Editing a minibinder against a bacterial nucleotidyltransferase family protein

Our target was a nucleotidyltransferase family protein from bacteria.

The target sequence: MEQRPEVLQAADRIINFCFFFAIDDVYYKMIGGAEMTHDVSAIQTILSPVFDSYDISRAVLFGSVAKGTATDNSDLDLMVDSKLRGLKFVGFMEAVRQAVGMPVDILNISHIEKGSRIEHEINSTGVTIYEK

The starting binder: SPMSPAERKIAIQRFQIFRMKDAAHQLRDLMDEAEDEEAYEELKRMLDKLIKQLKRAERELEEMEAQ

The predicted pose of the binder on its target:
């Protein structure tokens, strides 16, 4: 088994941190806080590099944030089209949560039943914020 | 003071550029400490790639600010 030198592992962490945690608490503090996390345009900008990194095909924001009725207690509701599974999907969810600074609820499109109430909600109130 | 969506995109781009410059500084520090020529050359390749990404991000920021 080939082992990557420790200096190169450190460099990998520097690059990873730079591109996966670039949108963080410091940015939110600089722009005055929670209203930024509820702005769809800002969310789109913040999350684009995360979606790129996880090879997401499409992302649709729905629920209270998409409708403009979100409060400080609201979750970010996303539907994504992705091939992510298991721990990679959990890692993606955590990256999104860290980027926006609020709880997230992320559904893969493959798990949404056709004709369901959730599908109807996504179709009626959803805002596409990313598409490869 | 409230920011427009365009101003927010510019601010976020500036943050990313700042973080990329900090990462480049850290990579240069690792290169100074590298004892192995192969590791040094790989660090240099990683830094060169980051610098290209940084220059692209800076050009994009200039375009955003010109609008």
């Amino acid at each position: 088994m080939e082992q990557r030198p420790e200096v190169l592992q450190a460099a990998d962490r520097i690059i990873n941190f730079c591109f996966f945690f670039a949108i963080d608490d410091v940015y939110y503090k600089m722009i005055g806080g929670a209203e930024m996390t509820h702005d769809v345009s800002a969310i789109q900008t913040i999350l684009s590099p995360v979606f790129d990194s996880y090879d997401i095909s499409r992302a649709v924001l729905f629920g209270s944030v998409a409708k403009g009725t979100a409060t400080d207690n609201s979750d970010l509701d996303l539907m994504v089209d992705s091939k992510l599974r298991g721990l990679k999907f959990v890692g993606f969810m955590e990256a999104v949560r860290q980027a926006v600074g609020m709880p997230v609820d992320i559904l893969n499109i493959s798990h949404i039943e056709k004709g369901s109430r959730i599908e109807h909600e996504i179709n009626s109130t959803g805002v596409t914020i990313y598409e490869k | 003071s409230p920011m427009s969506p365009a101003e927010r995109k510019i601010a976020i781009q500036r943050f990313q550029i700042f973080r990329m410059k900090d990462a480049a500084h850290q990579l240069r520090d690792l290169m100074d400490e590298a004892e192995d020529e192969e590791a040094y050359e790989e660090l240099k390749r990683m830094l060169d790639k980051l610098i290209k990404q940084l220059k692209r991000a800076e050009r994009e920021l200039e375009e955003m600010e010109a609008q």

Every structure here was predicted, and every effect on binding was judged from those models rather than measured.

The first candidate carried R8Q and A23K in the binder's first helix and A39F in its second. Due to these edits, the predicted interaction was undermined. In the starting model, binder R8 had no steady partner, A23 rested against target C18, and A39 only grazed target V7 and L8. The candidate could not be placed on the target with confidence, so there were no new contacts to inspect. Two small alanines had become large residues, which may have crowded the interface, but we could not blame any one edit. The starting binder remained the parent sequence.

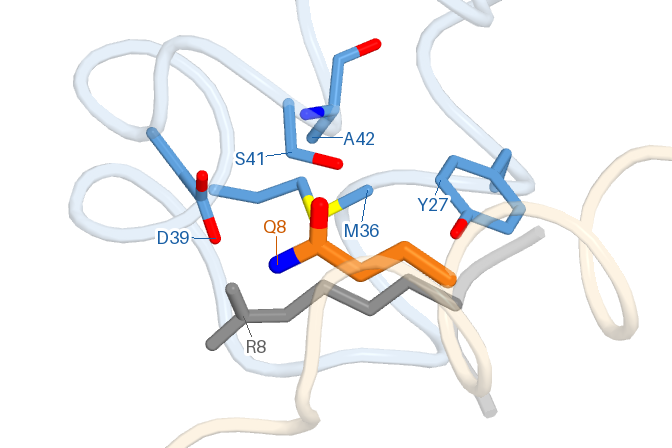
R8Q, with the variant laid onto the earlier pose near target Y27, M36 and D39, showing the old side chain in gray, the new one in orange and target residues in blue. In every panel, a dashed line is a polar contact in that particular model; the discussion ignores those that don't recur across predictions.

Next came F15K, in the first helix. If the binder was edited this way, the models said, it would bind the target far more strongly. The phenylalanine had lain against target V26, Y27 and M30. With lysine, the binder shifted its pose, and K15 formed salt bridges with target D75, D77 and D105. Binder A11 and I12 left target Y27, while binder F18 settled on target L107 and binder R14 came up against target R117, despite their like charges. Three clustered aspartates make a natural home for a positive side chain, and that attraction plausibly favored the new pose. F15K was carried forward in the parent sequence.

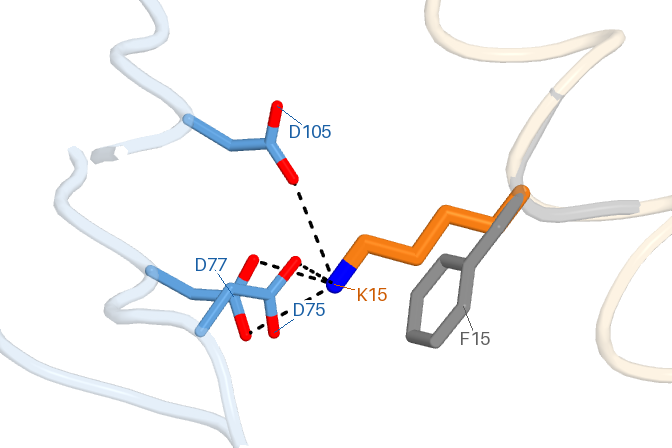
F15K, with the old binder laid onto the new pose, beside target D75, D77 and D105.

One turn along the helix, the next candidate made R19K. Once this variant was adopted, the binder was predicted to hold the target far more loosely. Arginine had bridged to both D75 and D105 of the target and leaned on its F21. Lysine kept the D105 bridge and touched target C18, but missed D75. Binder K15 lost D75 too, and binder Q53 came off target F19, although binder Q26 picked up target F89. The charge was unchanged, so shape probably mattered: arginine's broad guanidinium group can span two carboxylates more readily than lysine's single amino group. R19 stayed.

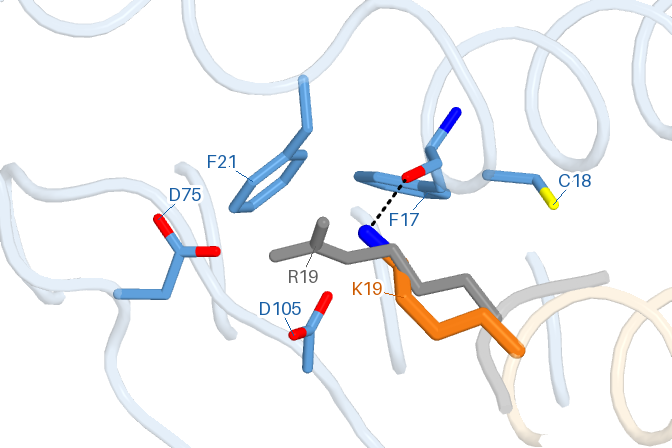
R19K, with target C18, F21, D75 and D105.

Then came Q26M, farther down the first helix. Predicted binding after this edit remained comparable. Glutamine already lay against target I14 and M93, and methionine kept both while adding target F89. A flexible, nonpolar side chain suits such greasy neighbors, but the added contact brought no clear benefit, and the parent sequence was unchanged.

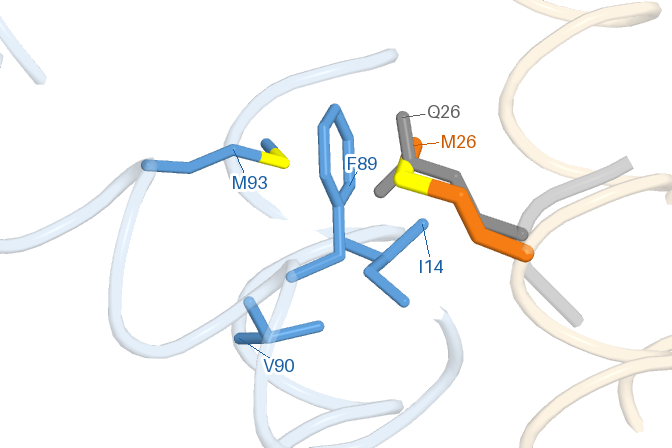
Q26M, among target I14, F89, V90 and M93.

If you made D22F, also in the first helix, predicted binding stayed put. The aspartate had only brushed target I106, L107 and H111. Phenylalanine sat firmly against all three and reached target F89 as well. There was evidently room for a ring, and the contacts alone did not explain why filling that room earned nothing. The edit was set aside.

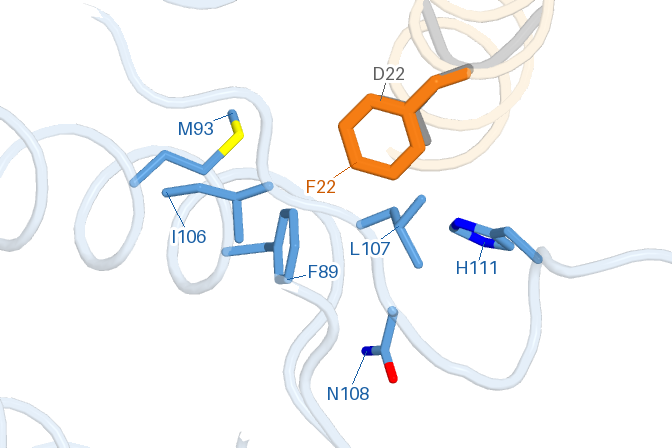
D22F, with target F89, I106, L107 and H111.

The following candidate combined D22E and E33L in the first helix with L43V in the second. Due to this combination, the modelled interaction was severely undermined. Binder E22 leaned on target L107 and made a hydrogen bond to target H111. But binder E33 had lain against target G86 and hydrogen-bonded to the backbone of L87, which a leucine side chain cannot do, and L33 hardly met the target. Binder L43 had covered target V7 and L8, whereas the shorter valine only skimmed L8 and A11. Binder A39 also lost target L8, and binder Q26 traded target M93 for F89. The missing hydrogen bond and thinner packing were plausible causes, though neither was tested alone. None of these edits was kept.

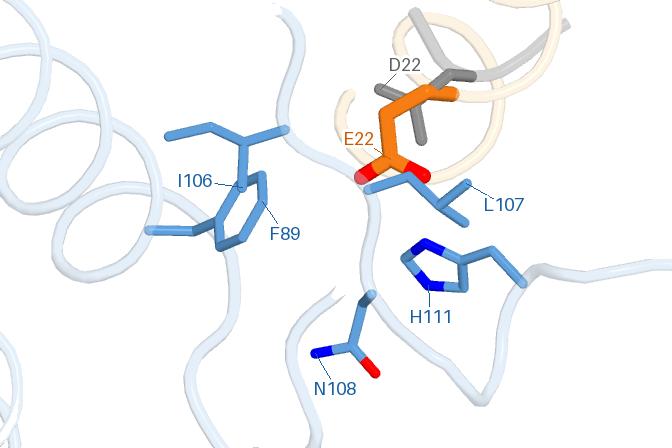
D22E, with target F89, L107, N108 and H111.

Another candidate brought together D22S, Q26M and D29E, all in the first helix. If edited this way, the binder was expected to bind the target more strongly. Serine, like the aspartate before it, made only glancing contact with target I106, L107 and H111. Methionine again added target F89, and binder A23 eased off target C18. At binder position 29, aspartate had already packed and formed a salt bridge with target R85. Glutamate, one carbon longer, kept those contacts and added hydrogen bonds to the target's G86 backbone and to H111.

That extra reach was an attractive explanation, since Q26M had done little alone. Still, removing the charge at position 22 could have helped, or the edits could have worked together. All three went into the new parent sequence.

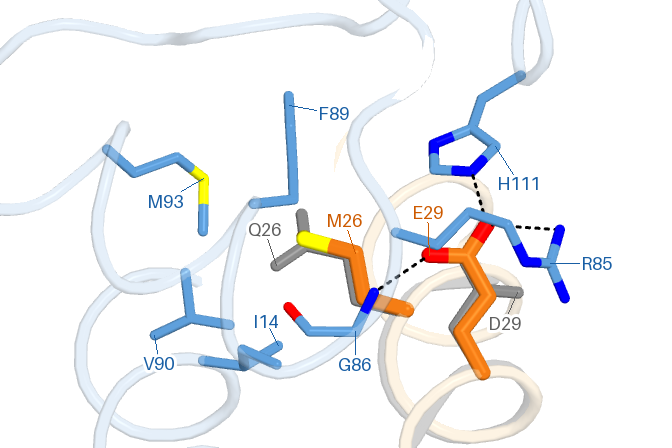
Q26M and D29E, with target I14, R85, G86, F89, M93 and H111.

We then came to A23Y. Once it was adopted, the binder was predicted to sit on the target more loosely. Alanine had made only light contact with target I14 and C18. Tyrosine pressed against both and against target F17, but binder M20 lost its contact with target C18. The large ring may have gained its place at a neighbor's expense. The earlier candidate containing A23K was consistent with a preference for something small here, though it had other edits too. Alanine stayed.

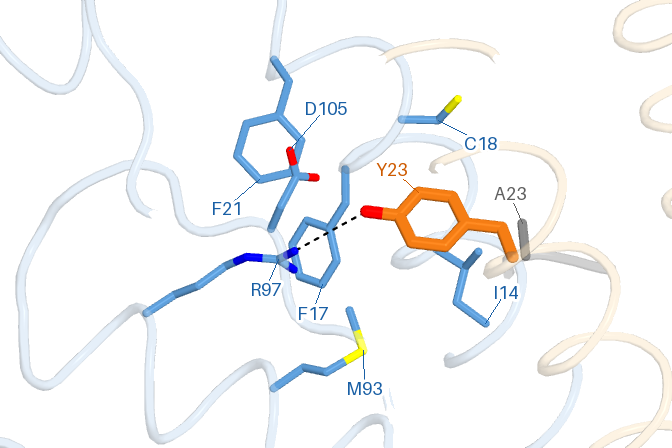
A23Y, with target I14, F17, C18 and F21.

Position 22 was edited again with S22L. Computed binding after this edit remained comparable. Where serine had scarcely made contact, leucine rested on target L107 and H111. Elsewhere, binder F18 gained target D105 and binder A23 regained target C18, while binder E29 lost its salt bridge to target R85. Gains and losses may have cancelled. As with phenylalanine, more nonpolar bulk here offered no clear advantage, and serine was retained.

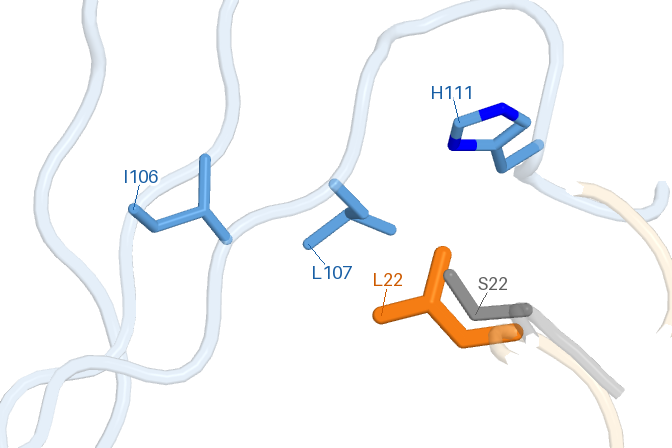
S22L, beside target I106, L107 and H111.

If you made M20T, in the first helix, predicted binding went down. Methionine had stretched across target C18 and F19, and the short, branched threonine hardly reached either. New contacts, from binder A23 to target C18 and from binder L50 to target I15, did not compensate. This patch seemed to need a long, nonpolar side chain, so the parent sequence kept M20.

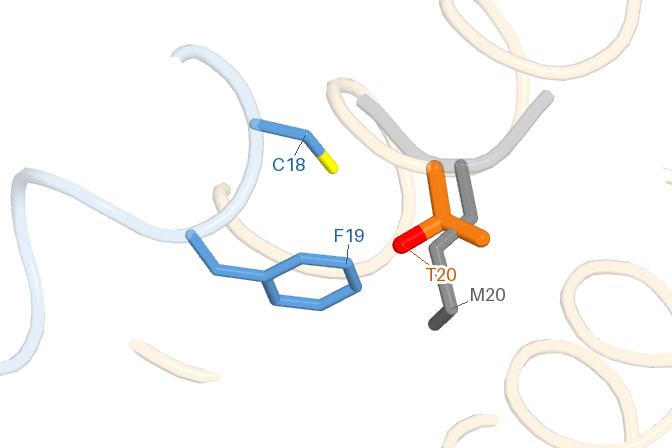
M20T, next to target C18 and F19.

The next candidate was K15R. Due to this edit, the modelled interaction was essentially undisturbed. In the current parent sequence, lysine bridged to target D77 and D105, and arginine did the same. Notice the contrast with binder position 19, where the two basic residues were not interchangeable. Here a positive charge within reach of the aspartates appeared sufficient. Lysine stayed.

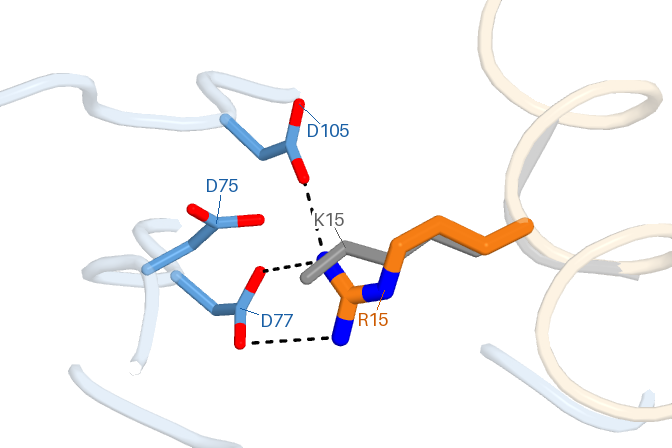
K15R, facing target D75, D77 and D105.

If the binder was edited by H25D, in the first helix, it was expected to bind just as strongly. Binder H25 had rested against target H111, and aspartate did likewise. Exchanging a ring for a short acid made no clear difference, suggesting that this contact depended little on chemistry. The edit was not kept.

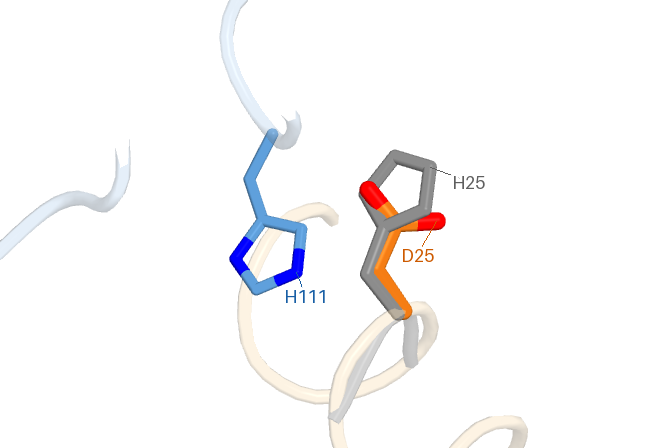
H25D, beside target H111.

Once H25A was adopted instead, the binder was predicted to bind the target as before. Even alanine touched target H111, and binder E29 now packed against that histidine too. The ring at position 25 therefore looked dispensable, but removing it gave no gain, and the parent sequence stood.

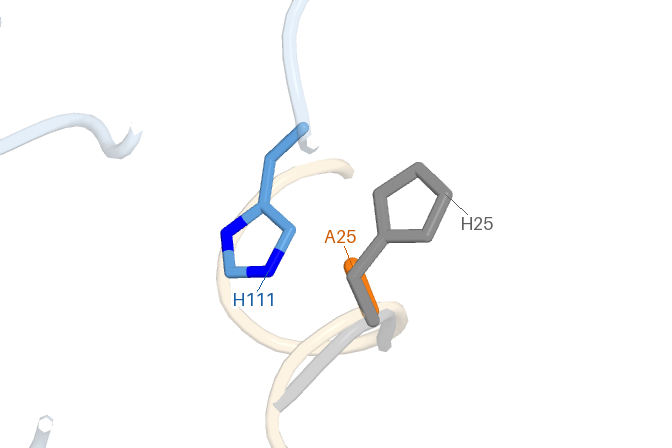
H25A, with target H111.

Predicted binding after R14Q, earlier in the same helix, remained comparable. Binder R14 had lain against target R117, putting two positive charges close together. Glutamine preserved the contact and removed that pairing. You might have expected a benefit, but perhaps water screened the charges well enough that they cost little. R14 stayed.

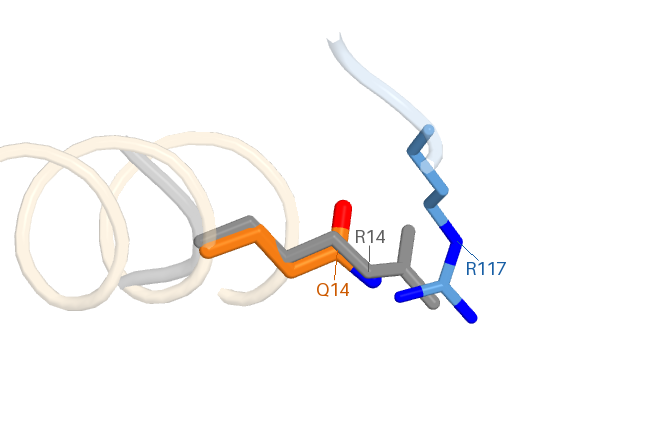
R14Q, next to target R117.

If you made R14S, K15R and E29I together, predicted binding went down sharply. Binder S14 lost target R117, and I29 lost everything glutamate had held at target R85, G86 and H111. The binder moved to another pose, in which R15 left target D77 and D105 to bridge to D24, lie against Y27 and Y28, and hydrogen-bond to the backbone of A99. Binder R19 likewise abandoned target D75 for D24 and Q98, and binder F18 came off target L107 and I118.

Since K15R alone and glutamine at position 14 had both been tolerated, losing the polar contacts of E29 was the leading suspect. Serine at 14 had not been tried alone, however, so this remained an inference. The candidate was dropped.

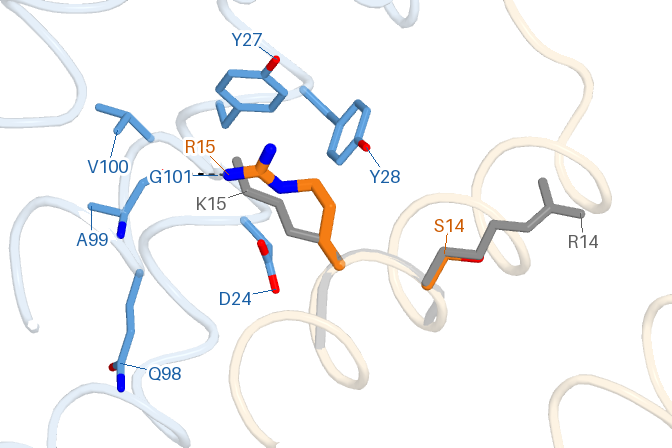
K15R and R14S, with the old binder laid onto the new pose, near target D24, Y27, Y28, Q98 and A99.

Then came H25Y. Due to this edit, the predicted interaction was neither reinforced nor undermined. Tyrosine rested on target H111 just as histidine had. Small, acidic and aromatic residues had now all served about equally at this position, and the parent sequence kept H25.

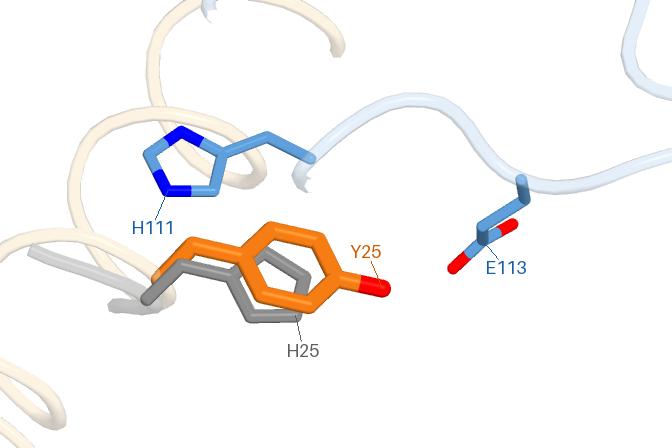
H25Y, with target H111 and E113.

Another candidate combined K15E, R19F and E33Q. If edited this way, the binder was expected to bind far less strongly. In the parent sequence, K15 and R19 together engaged target D75, D77 and D105, while E33 hydrogen-bonded to the backbone of target L87. The candidate yielded no reliable placement. Reversing one positive charge and removing the other would be expected to turn attraction to the aspartates into repulsion, though the share of each edit, including E33Q, could not be separated. These edits were discarded.

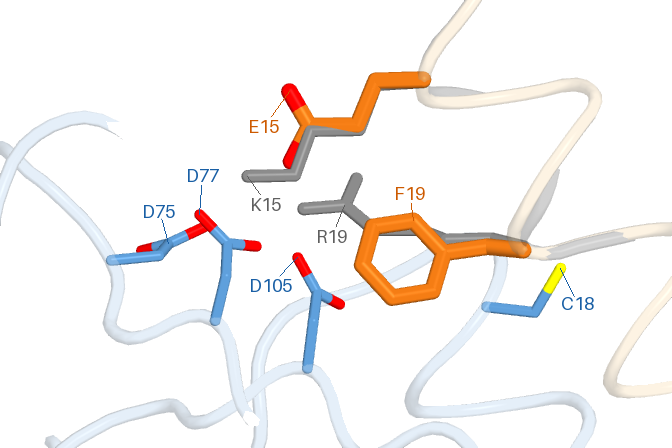
R19F and K15E, with the variant laid onto the earlier pose, near target C18, D75, D77 and D105.

The best design overall thus carried F15K, D22S, Q26M and D29E. It was predicted to bind far better than the starting binder, with a confidently modelled interface.

The final sequence: SPMSPAERKIAIQRKQIFRMKSAAHMLRELMDEAEDEEAYEELKRMLDKLIKQLKRAERELEEMEAQ

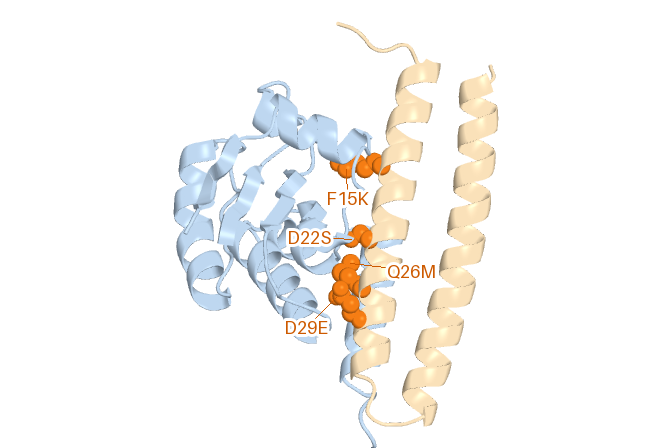
The whole final complex, with the target in pale blue, the binder in pale orange and the side chains that differ from the start as orange spheres.

So what did this target want? Above all, the predictions favored positive charge facing its D75, D77 and D105, with lysine or arginine at binder position 15 and arginine at 19. They favored a long, nonpolar residue at 20 against target C18 and F19, and a small one at 23. Glutamate at 29 reached target R85, G86 and H111, and glutamate at 33 met the backbone of target L87, although both were tested only alongside other edits. Nonpolar packing completed the model, with binder F18 on target L107, I112 and I118, and binder L27, L30, L43 and M46 along the target helix bearing V7, L8 and A11.

Binder positions 14, 22, 25 and 26 tolerated the single edits tried, and extra contact there did not by itself improve predicted binding. The predictions argued against removing or reversing the charges facing the aspartates, shortening M20 or putting bulk at 23, and, more tentatively, against making 29 or 33 nonpolar or trimming L43.